Reshaping an antibody against a MarR family regulator

The target is a bacterial transcriptional regulator of the MarR family. Its site is a largely helical surface, rich in acidic side chains, with a tyrosine and a methionine among them.

Target sequence: MKKKFQELNFDFYIRGIGHSMRYANDQGLAGYNITNQQARLLGEIYDRLESNVEISRRILSKAMRLSGPSVTSLLNGLEKNGFIIRHTGNEDGRTMQIEITSKAMKFIDETNDIFTGTEEKLLCDFTEEEKEIFLELLKKAYKNIT

Starting antibody Fv: VH: DVQLQESGPSLVKPSQTLSLTCSVTGDSRKSPRWSWIRKFPGNRLEYMGFVSYNGIANYNPSLKSRISITRDTSKNQYYLDLNSVTTEDTATYYCANNRGYYWGQGTLVTVSA VL: DIVLTQSPATLSVTPGNSVSLSCRASQSIDKLLHWYQQKSHESPRLLIKYADELQSGIPSRFSGSGSGTDFTLSINSVETEDFGMYFCQQFKNGLTTFGGGTKLEIK

Predicted structure:
């Protein structure tokens, strides 16, 4: 079946949703000395520390879908700006010894609603069943193209 | 606004399992982590553990062999199961978000033969 | 495992006087400490977050200070509604713990 370019509705909506969600999140982070990717990495670290789950550069790289060097750069930025402390004397190369500071905990508390609020807007008219189906279809599409 | 309410039995016999439910209502910005805390006679508080939105739990080591904290996201409920109770488990049980900003009213559970 | 030691266990005070309650951590916890008030038959109420930030809706006669291992809750001009239990809670990495509490009672 032949389709016109203006009928490529999936690309239009996927890119539009992605842009709109990122824009909303960036507006909420305005005024904090932190980038969007640094905030996401901080969230991954926080979740694992609270759950007493292993942290390693490999685990964080997988969670962030970033290279090891990119994760290292983000960690350096977080440490420089006082969000984390790394204990360098530990030679366990697979696990990292990271503490989150009170500055980071305050940041997480003040901004917790930014990311969840954006997702709630996305799904506000969905039933619970529609949310489940939508997530499964998104996962399938994600696997097909990555 | 987020509101939490505990429900379950007020009396449990020794060696049985204590099962409580926390019902969460209110603002869609609810906490991603739910915890259980108990207050013993004599006013000592003990943090029992939490469960995250994705089902990962972390427990006080002193309870690890007897405790299970689980959730049902479709009902906005989370649950405490404490196995093999003794009279030393008599306490007021609270559900709360992990940081302690929101607390339930508490429910007194007495363990007695 | 981080132990919080609160002192005194009981503090008797006449309304109008000021008091200070101590919480000591077994290791440095930065400012990762909350203070709670609990009156009889009520749930705990958050008073001070992150050692020194007053929670919204809490009277300004309450204040907190400290960092590292030594923390203080201060109540200026105690009122009759302030009597009850006071707990500190730490939440540095991993599971949280509570102090043993201080009972504030009328003299």
């Amino acid at each position: 079946m032949k389709k016109k370019f203006q009928e490529l509705n999936f690309d239009f909506y996927i890119r539009g949703i992605g842009h709109s969600m990122r824009y909303a999140n960036d507006q909420g982070l305005a005024g904090y000395n932190i980038t969007n990717q640094q905030a996401r990495l901080l969230g991954e670290i926080y979740d694992r520390l609270e759950s007493n789950v292993e942290i390693s550069r490999r685990i964080l790289s997988k969670a962030m879908r970033l290279s090891g060097p990119s994760v290292t750069s983000l960690l350096n930025g977080l440490e420089k700006n006082g969000f984390i402390i790394r204990h360098t004397g530990n030679e366990d190369g697979r696990t990292m010894q990271i503490e989150i500071t009170s500055k980071a905990m305050k940041f997480i508390d003040e901004t917790n609603d930014i990311f969840t609020g954006t997702e709630e807007k996305l799904l506000c008219d969905f039933t619970e069943e529609e949310k489940e189906i939508f997530l499964e279809l998104l996962k399938k599409a994600y696997k097909n193209i990555t | 606004d987020v509101q939490l309410q505990e429900s379950g039995p007020s009396l449990v016999k020794p060696s049985q399992t204590l099962s409580l439910t926390c019902s969460v209502t209110g603002d869609s910005r609810k906490s991603p982590r739910w915890s259980w805390i108990r207050k013993f006679p004599g006013n000592r508080l003990e943090y029992m553990g939490f469960v995250s939105y994705n089902g990962i739990a972390n427990y006080n080591p002193s309870l690890k062999s007897r405790i299970s904290i689980t959730r049902d996201t479709s009902k906005n409920q989370y649950y405490l199961d404490l196995n093999s109770v003794t009279t030393e488990d008599t306490a007021t049980y609270y559900c709360a978000n992990n940081r302690g900003y929101y607390w339930g009213q508490g429910t007194l559970v007495t363990v007695s033969a | 495992d981080i132990v919080l030691t609160q002192s005194p266990a009981t503090l008797s005070v006449t309304p109008g006087n000021s008091v200070s309650l101590s919480c000591r951590a077994s290791q440095s916890i930065d400012k990762l400490l909350h203070w709670y008030q609990q009156k009889s038959h009520e749930s705990p109420r958050l008073l001070i977050k992150y050692a020194d930030e007053l929670q919204s809706g809490i009277p300004s006669r309450f204040s907190g200070s400290g960092s590292g291992t030594d923390f203080t809750l201060s109540i200026n001009s105690v009122e009759t509604e302030d009597f009850g239990m006071y707990f500190c809670q730490q939440f540095k990495n991993g599971l949280t713990t509570f102090g043993g509490g201080t009972k504030l009672e009328i003299k």

Every structure and binding outcome here comes from a predictive model, and none has been measured. Numbering is sequential along each chain. Antibody residues are marked heavy or light, and all others belong to the target.

At the start, the heavy chain meets Tyr46, Asp47, Glu50 and Asp109, while the light chain covers Glu99, Ser102, Met105 and Lys106. Each candidate is built from, and compared with, the best design so far, the incumbent.

What happens with heavy p.Pro32Tyr, heavy p.Ala57Lys and light p.Gly94Ala? The candidate ranks higher and becomes the incumbent. In CDR-H1, proline only grazed Asn112, whereas tyrosine lies against it and hydrogen-bonds to Asp109. Light Ala94 settles against Glu50, heavy Lys57 makes no lasting contact, and heavy Arg33 loses its salt bridge to Asp47. Tyrosine's reach plausibly helps, but the three swaps share the credit.

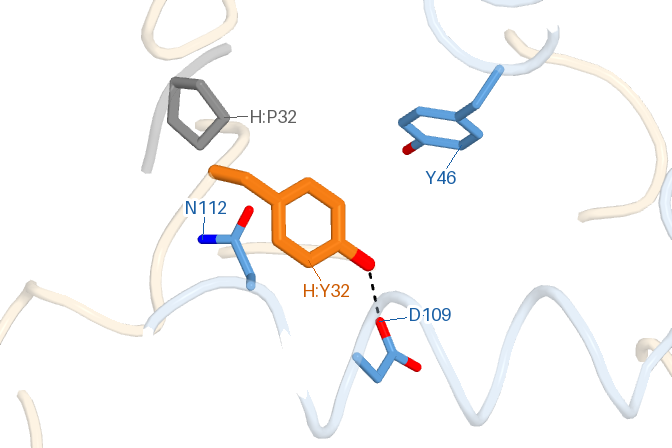
Heavy p.Pro32Tyr beside Tyr46, Asp109 and Asn112, with the old side chain gray, the new one orange and target residues blue. Throughout, dashed lines are the polar contacts of just the one model drawn; the description keeps to bonds found in a majority of the models.

How about heavy p.Lys30Arg, heavy p.Arg99Gly and light p.Tyr50Ser? Computed binding drops sharply, and the model cannot place the antibody reliably. In the incumbent, heavy Arg99 of CDR-H3 engages Tyr46, Glu50 and Met105, while light Tyr50 of CDR-L2 covers Met105 and Lys106 and bonds to Asp109. Glycine and serine are probably too small for those jobs.

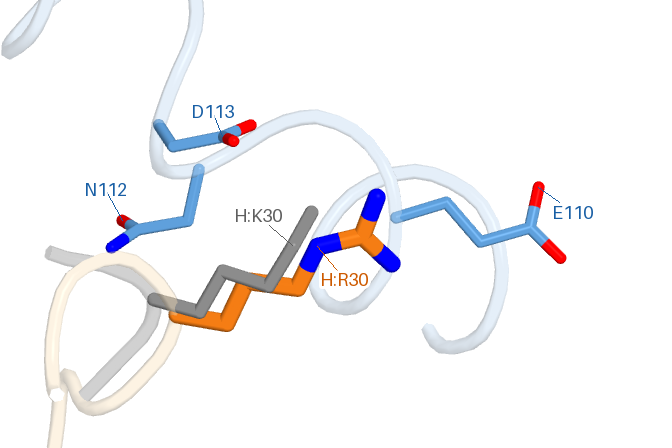
Heavy p.Lys30Arg, overlaid on the incumbent's pose, near Glu110, Asn112 and Asp113.

Where do heavy p.Tyr101Leu, light p.Tyr50Ser and light p.Ala94Gly land? Far lower in the ranking, with no dependable pose. Both tyrosines hydrogen-bonded to Asp109, and the alanine touched Glu50. Leucine lacks a hydroxyl and serine has little reach, so Asp109 may lose partners.

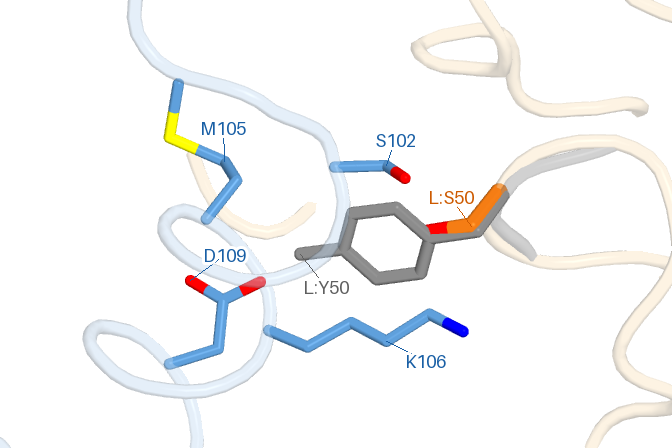
Light p.Tyr50Ser, overlaid on the incumbent's pose, near Ser102, Met105, Lys106 and Asp109.

What would you expect from heavy p.Arg99Phe, light p.Leu32Asp and light p.Lys92Thr? This candidate is much less likely to bind, by the model, and its placement is uncertain. It removes positive partners for Glu50 and Glu99 and puts an acid where leucine, in CDR-L1, met Ser102 and Met105. That shift in charge presumably suits an acidic site poorly.

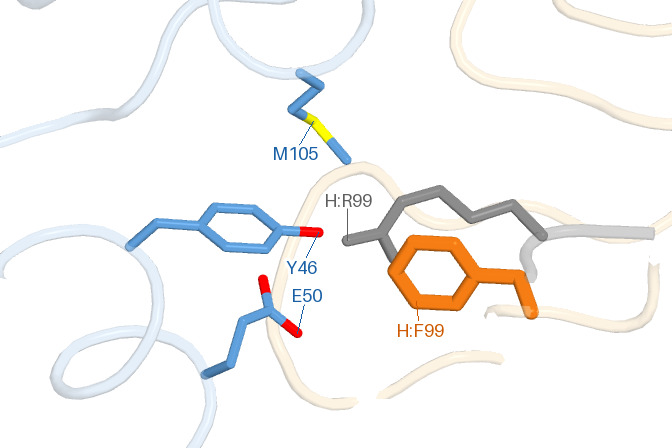
Heavy p.Arg99Phe with Tyr46, Glu50 and Met105.

And light p.Lys31Glu with light p.Phe91Leu? The pair ranks far lower, leaving no trustworthy pose. The lysine only brushed Ser102, while the phenylalanine, in CDR-L3, rested on Met105. Either the charge reversal or the lost ring could be responsible.

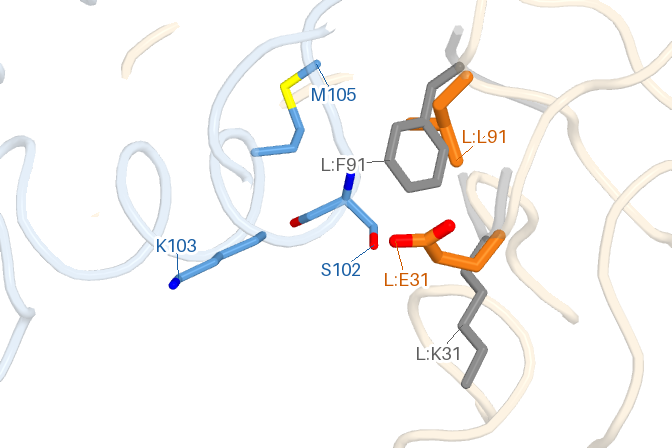
Light p.Lys31Glu and p.Phe91Leu, overlaid on the incumbent's pose, near Ser102, Lys103 and Met105.

What if light p.Phe91Leu comes with light p.Thr96Ser instead? Computed binding goes up, and both swaps are kept. Neither new residue holds a steady contact, though light Tyr50 now leans on Asp109, so the contacts explain little. Since leucine is tolerated here, suspicion for the previous drop falls on light p.Lys31Glu.

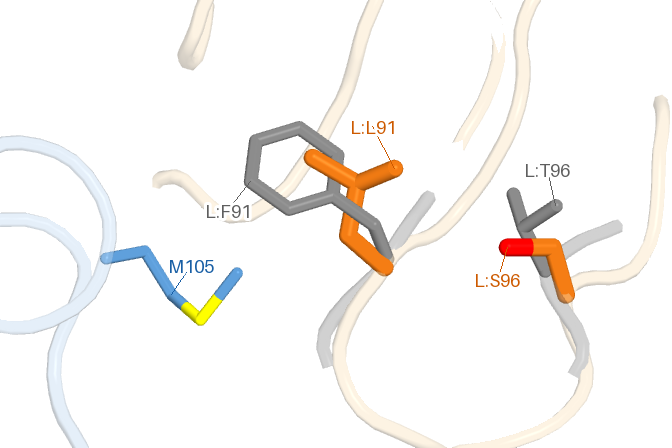
Light p.Phe91Leu and p.Thr96Ser with Met105.

How do heavy p.Trp34Phe, p.Ser52Lys and p.Tyr53Thr fare? They rank higher, giving a new incumbent. In CDR-H2, heavy Lys52 forms salt bridges with Asp47 and Glu50, where serine had no stable contact. The other two new residues stay off the target. Charge pairing is an attractive explanation, although this candidate does not isolate it.

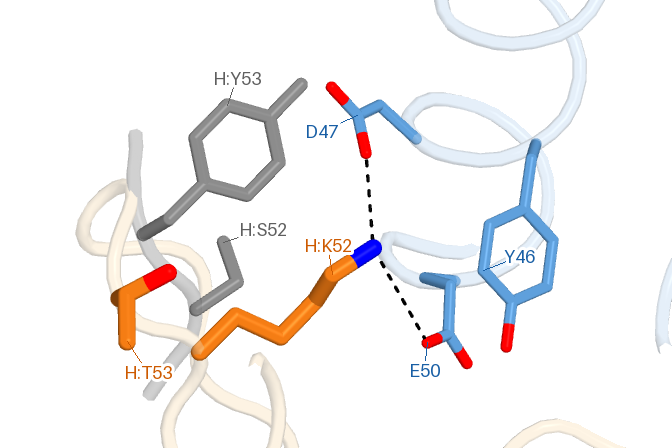
Heavy p.Ser52Lys and p.Tyr53Thr with Tyr46, Asp47 and Glu50.

What follows from heavy p.Arg99Leu, heavy p.Tyr101Phe and light p.Asp30Lys? Computed binding falls steeply. Leucine still touches Met105 but gives up arginine's bonds to Tyr46 and Glu50, and phenylalanine meets Asp109 without a hydrogen bond. Light Lys30 trades a bond to the Ser102 backbone for a salt bridge with Glu99. Nonpolar contact alone seems insufficient in CDR-H3.

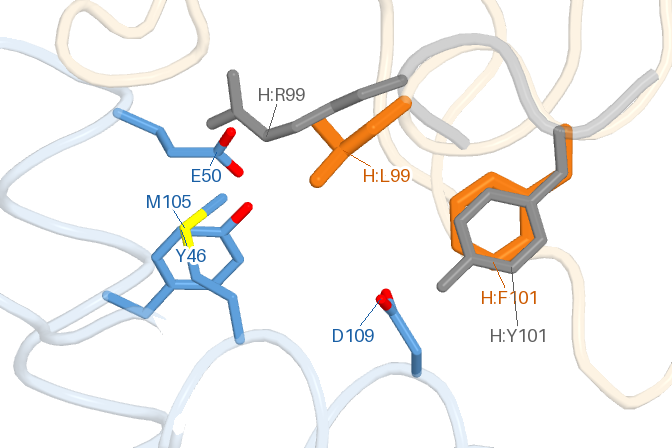
Heavy p.Arg99Leu and p.Tyr101Phe with Tyr46, Glu50, Met105 and Asp109.

Within CDR-L3, what do light p.Leu91Ile, p.Lys92Tyr and p.Ser96Thr do? The candidate ranks lower. Tyrosine lies against Glu99 and hydrogen-bonds to it, replacing a salt bridge, while the other two positions remain marginal to the interface. The missing charge may matter, as may the contact that heavy Tyr32 loses with Tyr46.

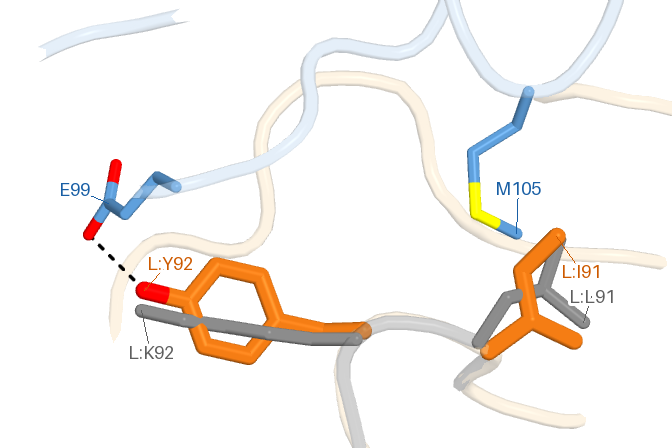
Light p.Lys92Tyr and p.Leu91Ile with Glu99 and Met105.

Which way do heavy p.Arg33His, heavy p.Phe50Tyr and light p.Tyr50Gln move computed binding? Down, by a wide margin. Heavy Tyr50 gains a hydrogen bond to Glu50, but histidine loses arginine's salt bridge to that same acid. Glutamine merely skims the patch around Met105, suggesting that it cannot stand in for a broad ring.

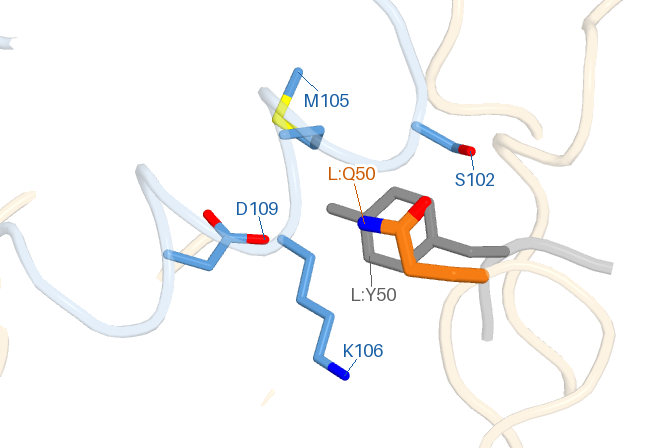
Light p.Tyr50Gln with Ser102, Met105, Lys106 and Asp109.

What of heavy p.Lys52Tyr, light p.Lys31Glu and light p.Leu95Ile? By the model, binding becomes much less likely. Tyrosine exchanges the salt bridges to Asp47 and Glu50 for hydrogen bonds to Tyr46 and Glu50. Light Glu31 gains bonds to Ser102 and Lys106, and light Ile95 stays clear, but heavy Lys30 loses its bonds to Glu110 and Asn112. New contacts need not add up to a better interface.

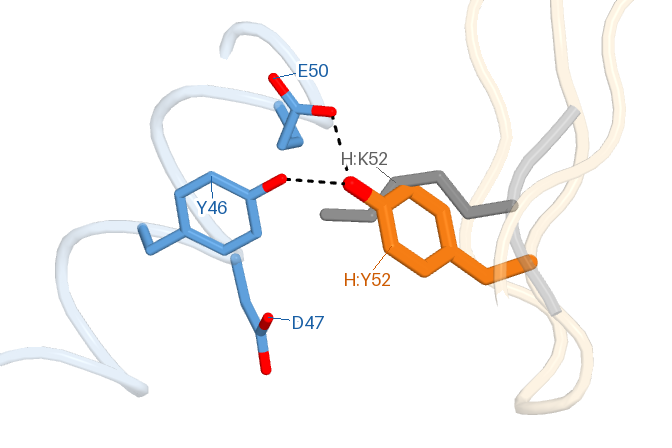
Heavy p.Lys52Tyr with Tyr46, Asp47 and Glu50.

How does a candidate with heavy p.Lys30His, heavy p.Arg99Tyr and light p.Leu32Ala compare? It ranks lower. Histidine stays against Asp113 without the salt bridge, tyrosine keeps the bond to Tyr46 but lets go of Glu50 and Met105, and alanine retains Met105 but loses Ser102. Once more, leaving acids with fewer positive partners is a plausible cost.

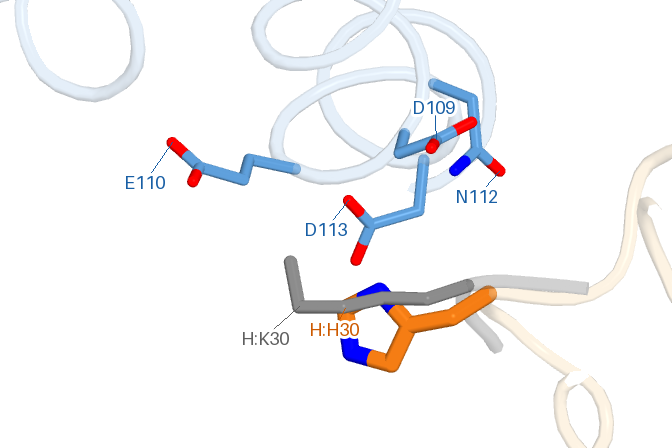
Heavy p.Lys30His with Asp109, Glu110, Asn112 and Asp113.

What is your guess for heavy p.Ser28Thr, heavy p.Lys52Gln and light p.Leu95Ile? Computed binding is essentially unchanged, and the incumbent stays. Glutamine hydrogen-bonds to Asp47 in place of lysine's salt bridges, the other swaps lie off the interface, and heavy Arg33 gains a bond to Tyr46. A charge at heavy position 52 therefore looks dispensable.

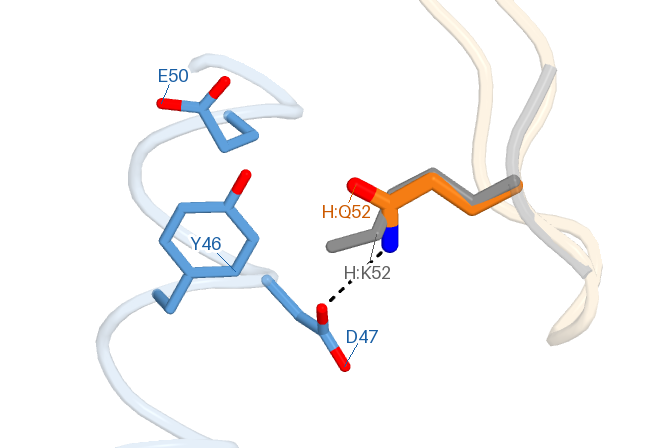
Heavy p.Lys52Gln with Tyr46, Asp47 and Glu50.

And heavy p.Lys52Met with heavy p.Arg99Tyr and light p.Tyr50Thr? This combination ranks far lower, and the model settles on no convincing complex. Two positive partners of Glu50 disappear along with the ring over Met105 and Lys106, and any of these losses could contribute.

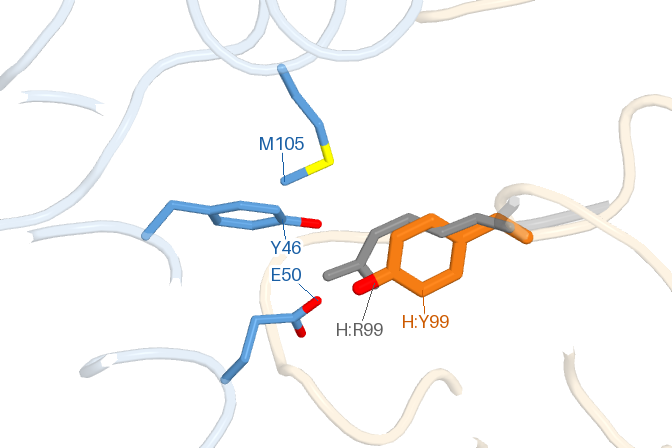
Heavy p.Arg99Tyr, overlaid on the incumbent's pose, near Tyr46, Glu50 and Met105.

What comes of heavy p.Tyr32Phe, light p.Asp30Leu and light p.Leu32Met? A large fall in computed binding. Heavy Tyr32 bonded to Tyr46 and Asp109 and nestled against Ile108 and Asn112, whereas phenylalanine keeps only Asn112. Light Leu30 loses the bond to the Ser102 backbone, while methionine preserves the old contacts at its position. The missing polar groups are the likelier cause.

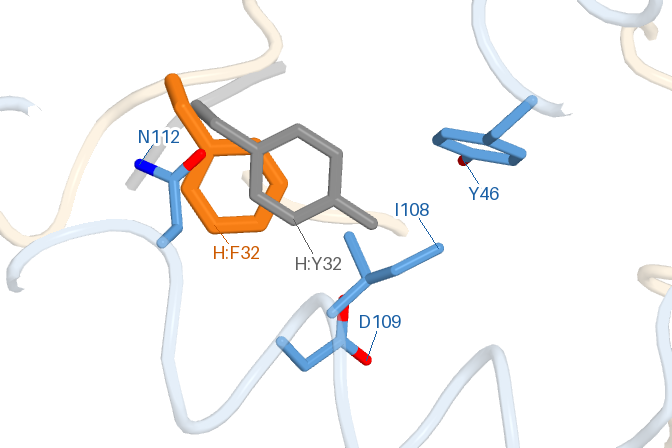
Heavy p.Tyr32Phe with Tyr46, Ile108, Asp109 and Asn112.

Where would you put heavy p.Arg33Tyr, heavy p.Ile56Arg and light p.Tyr50Asn? The model ranks them far lower and leaves the pose in doubt. Arginine might seem suited to replace an isoleucine touching Asp47, but any benefit is apparently outweighed by removing a salt bridge to Glu50 and the ring of light Tyr50.

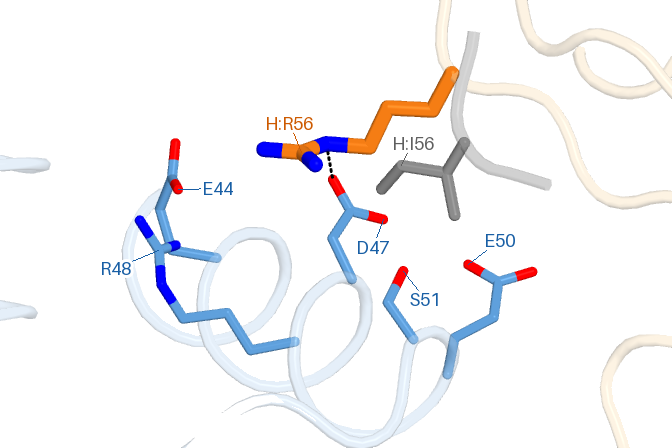
Heavy p.Ile56Arg with Glu44, Asp47, Arg48, Glu50 and Ser51.

What if heavy p.Arg33Tyr joins light p.Leu32Trp and light p.Tyr50Ile? Predicted binding is far less likely, with no reliable geometry to inspect. Glu50 loses a charged partner, tryptophan may crowd Ser102 and Met105, and isoleucine cannot supply tyrosine's hydrogen bond to Asp109.

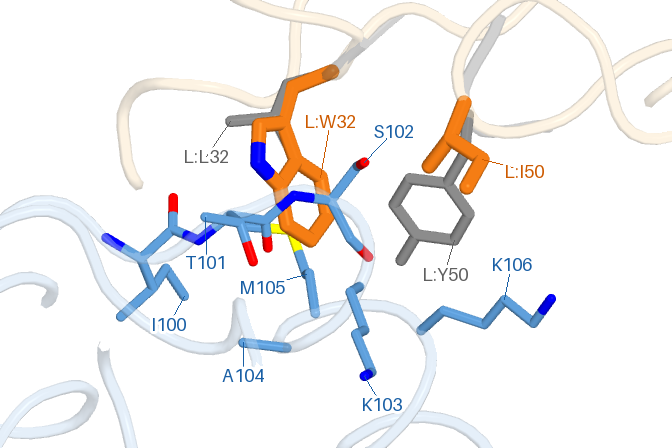
Light p.Leu32Trp and p.Tyr50Ile, overlaid on the incumbent's pose, along Ile100 to Lys106.

The best design overall is thus the seventh candidate, which ranks far above the start and has a confidently predicted interface. It carries heavy p.Pro32Tyr, p.Trp34Phe, p.Ser52Lys, p.Tyr53Thr and p.Ala57Lys, with light p.Phe91Leu, p.Gly94Ala and p.Thr96Ser.

Final antibody Fv: VH: DVQLQESGPSLVKPSQTLSLTCSVTGDSRKSYRFSWIRKFPGNRLEYMGFVKTNGIKNYNPSLKSRISITRDTSKNQYYLDLNSVTTEDTATYYCANNRGYYWGQGTLVTVSA VL: DIVLTQSPATLSVTPGNSVSLSCRASQSIDKLLHWYQQKSHESPRLLIKYADELQSGIPSRFSGSGSGTDFTLSINSVETEDFGMYFCQQLKNALSTFGGGTKLEIK

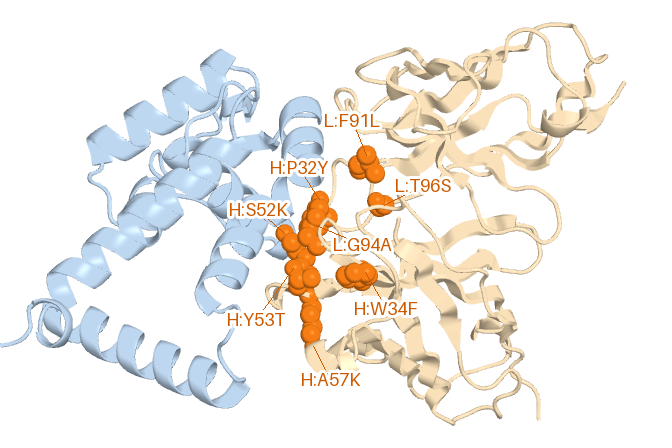
The final complex, with the target pale blue, the antibody pale orange and side chains that differ from the start as orange spheres.

So what does this target want? The predictions favor positive side chains facing its acids: heavy Lys30 at Asp113, heavy Arg33 and Arg99 at Glu50, and light Lys92 at Glu99. At heavy position 52, either lysine or glutamine appears to serve Asp47. They also favor tyrosines at heavy 32, heavy 101 and light 50, which combine broad contact with hydrogen bonds to Asp109, and a medium-sized nonpolar residue, light Leu32, beside Met105.

The predictions argue against stripping those hydroxyls, placing acids at light 31 or 32, or replacing heavy Arg99 or light Tyr50. Every candidate lacking either of those last two ranks lower, though always with other swaps alongside, so the case for each position rests on a recurring pattern.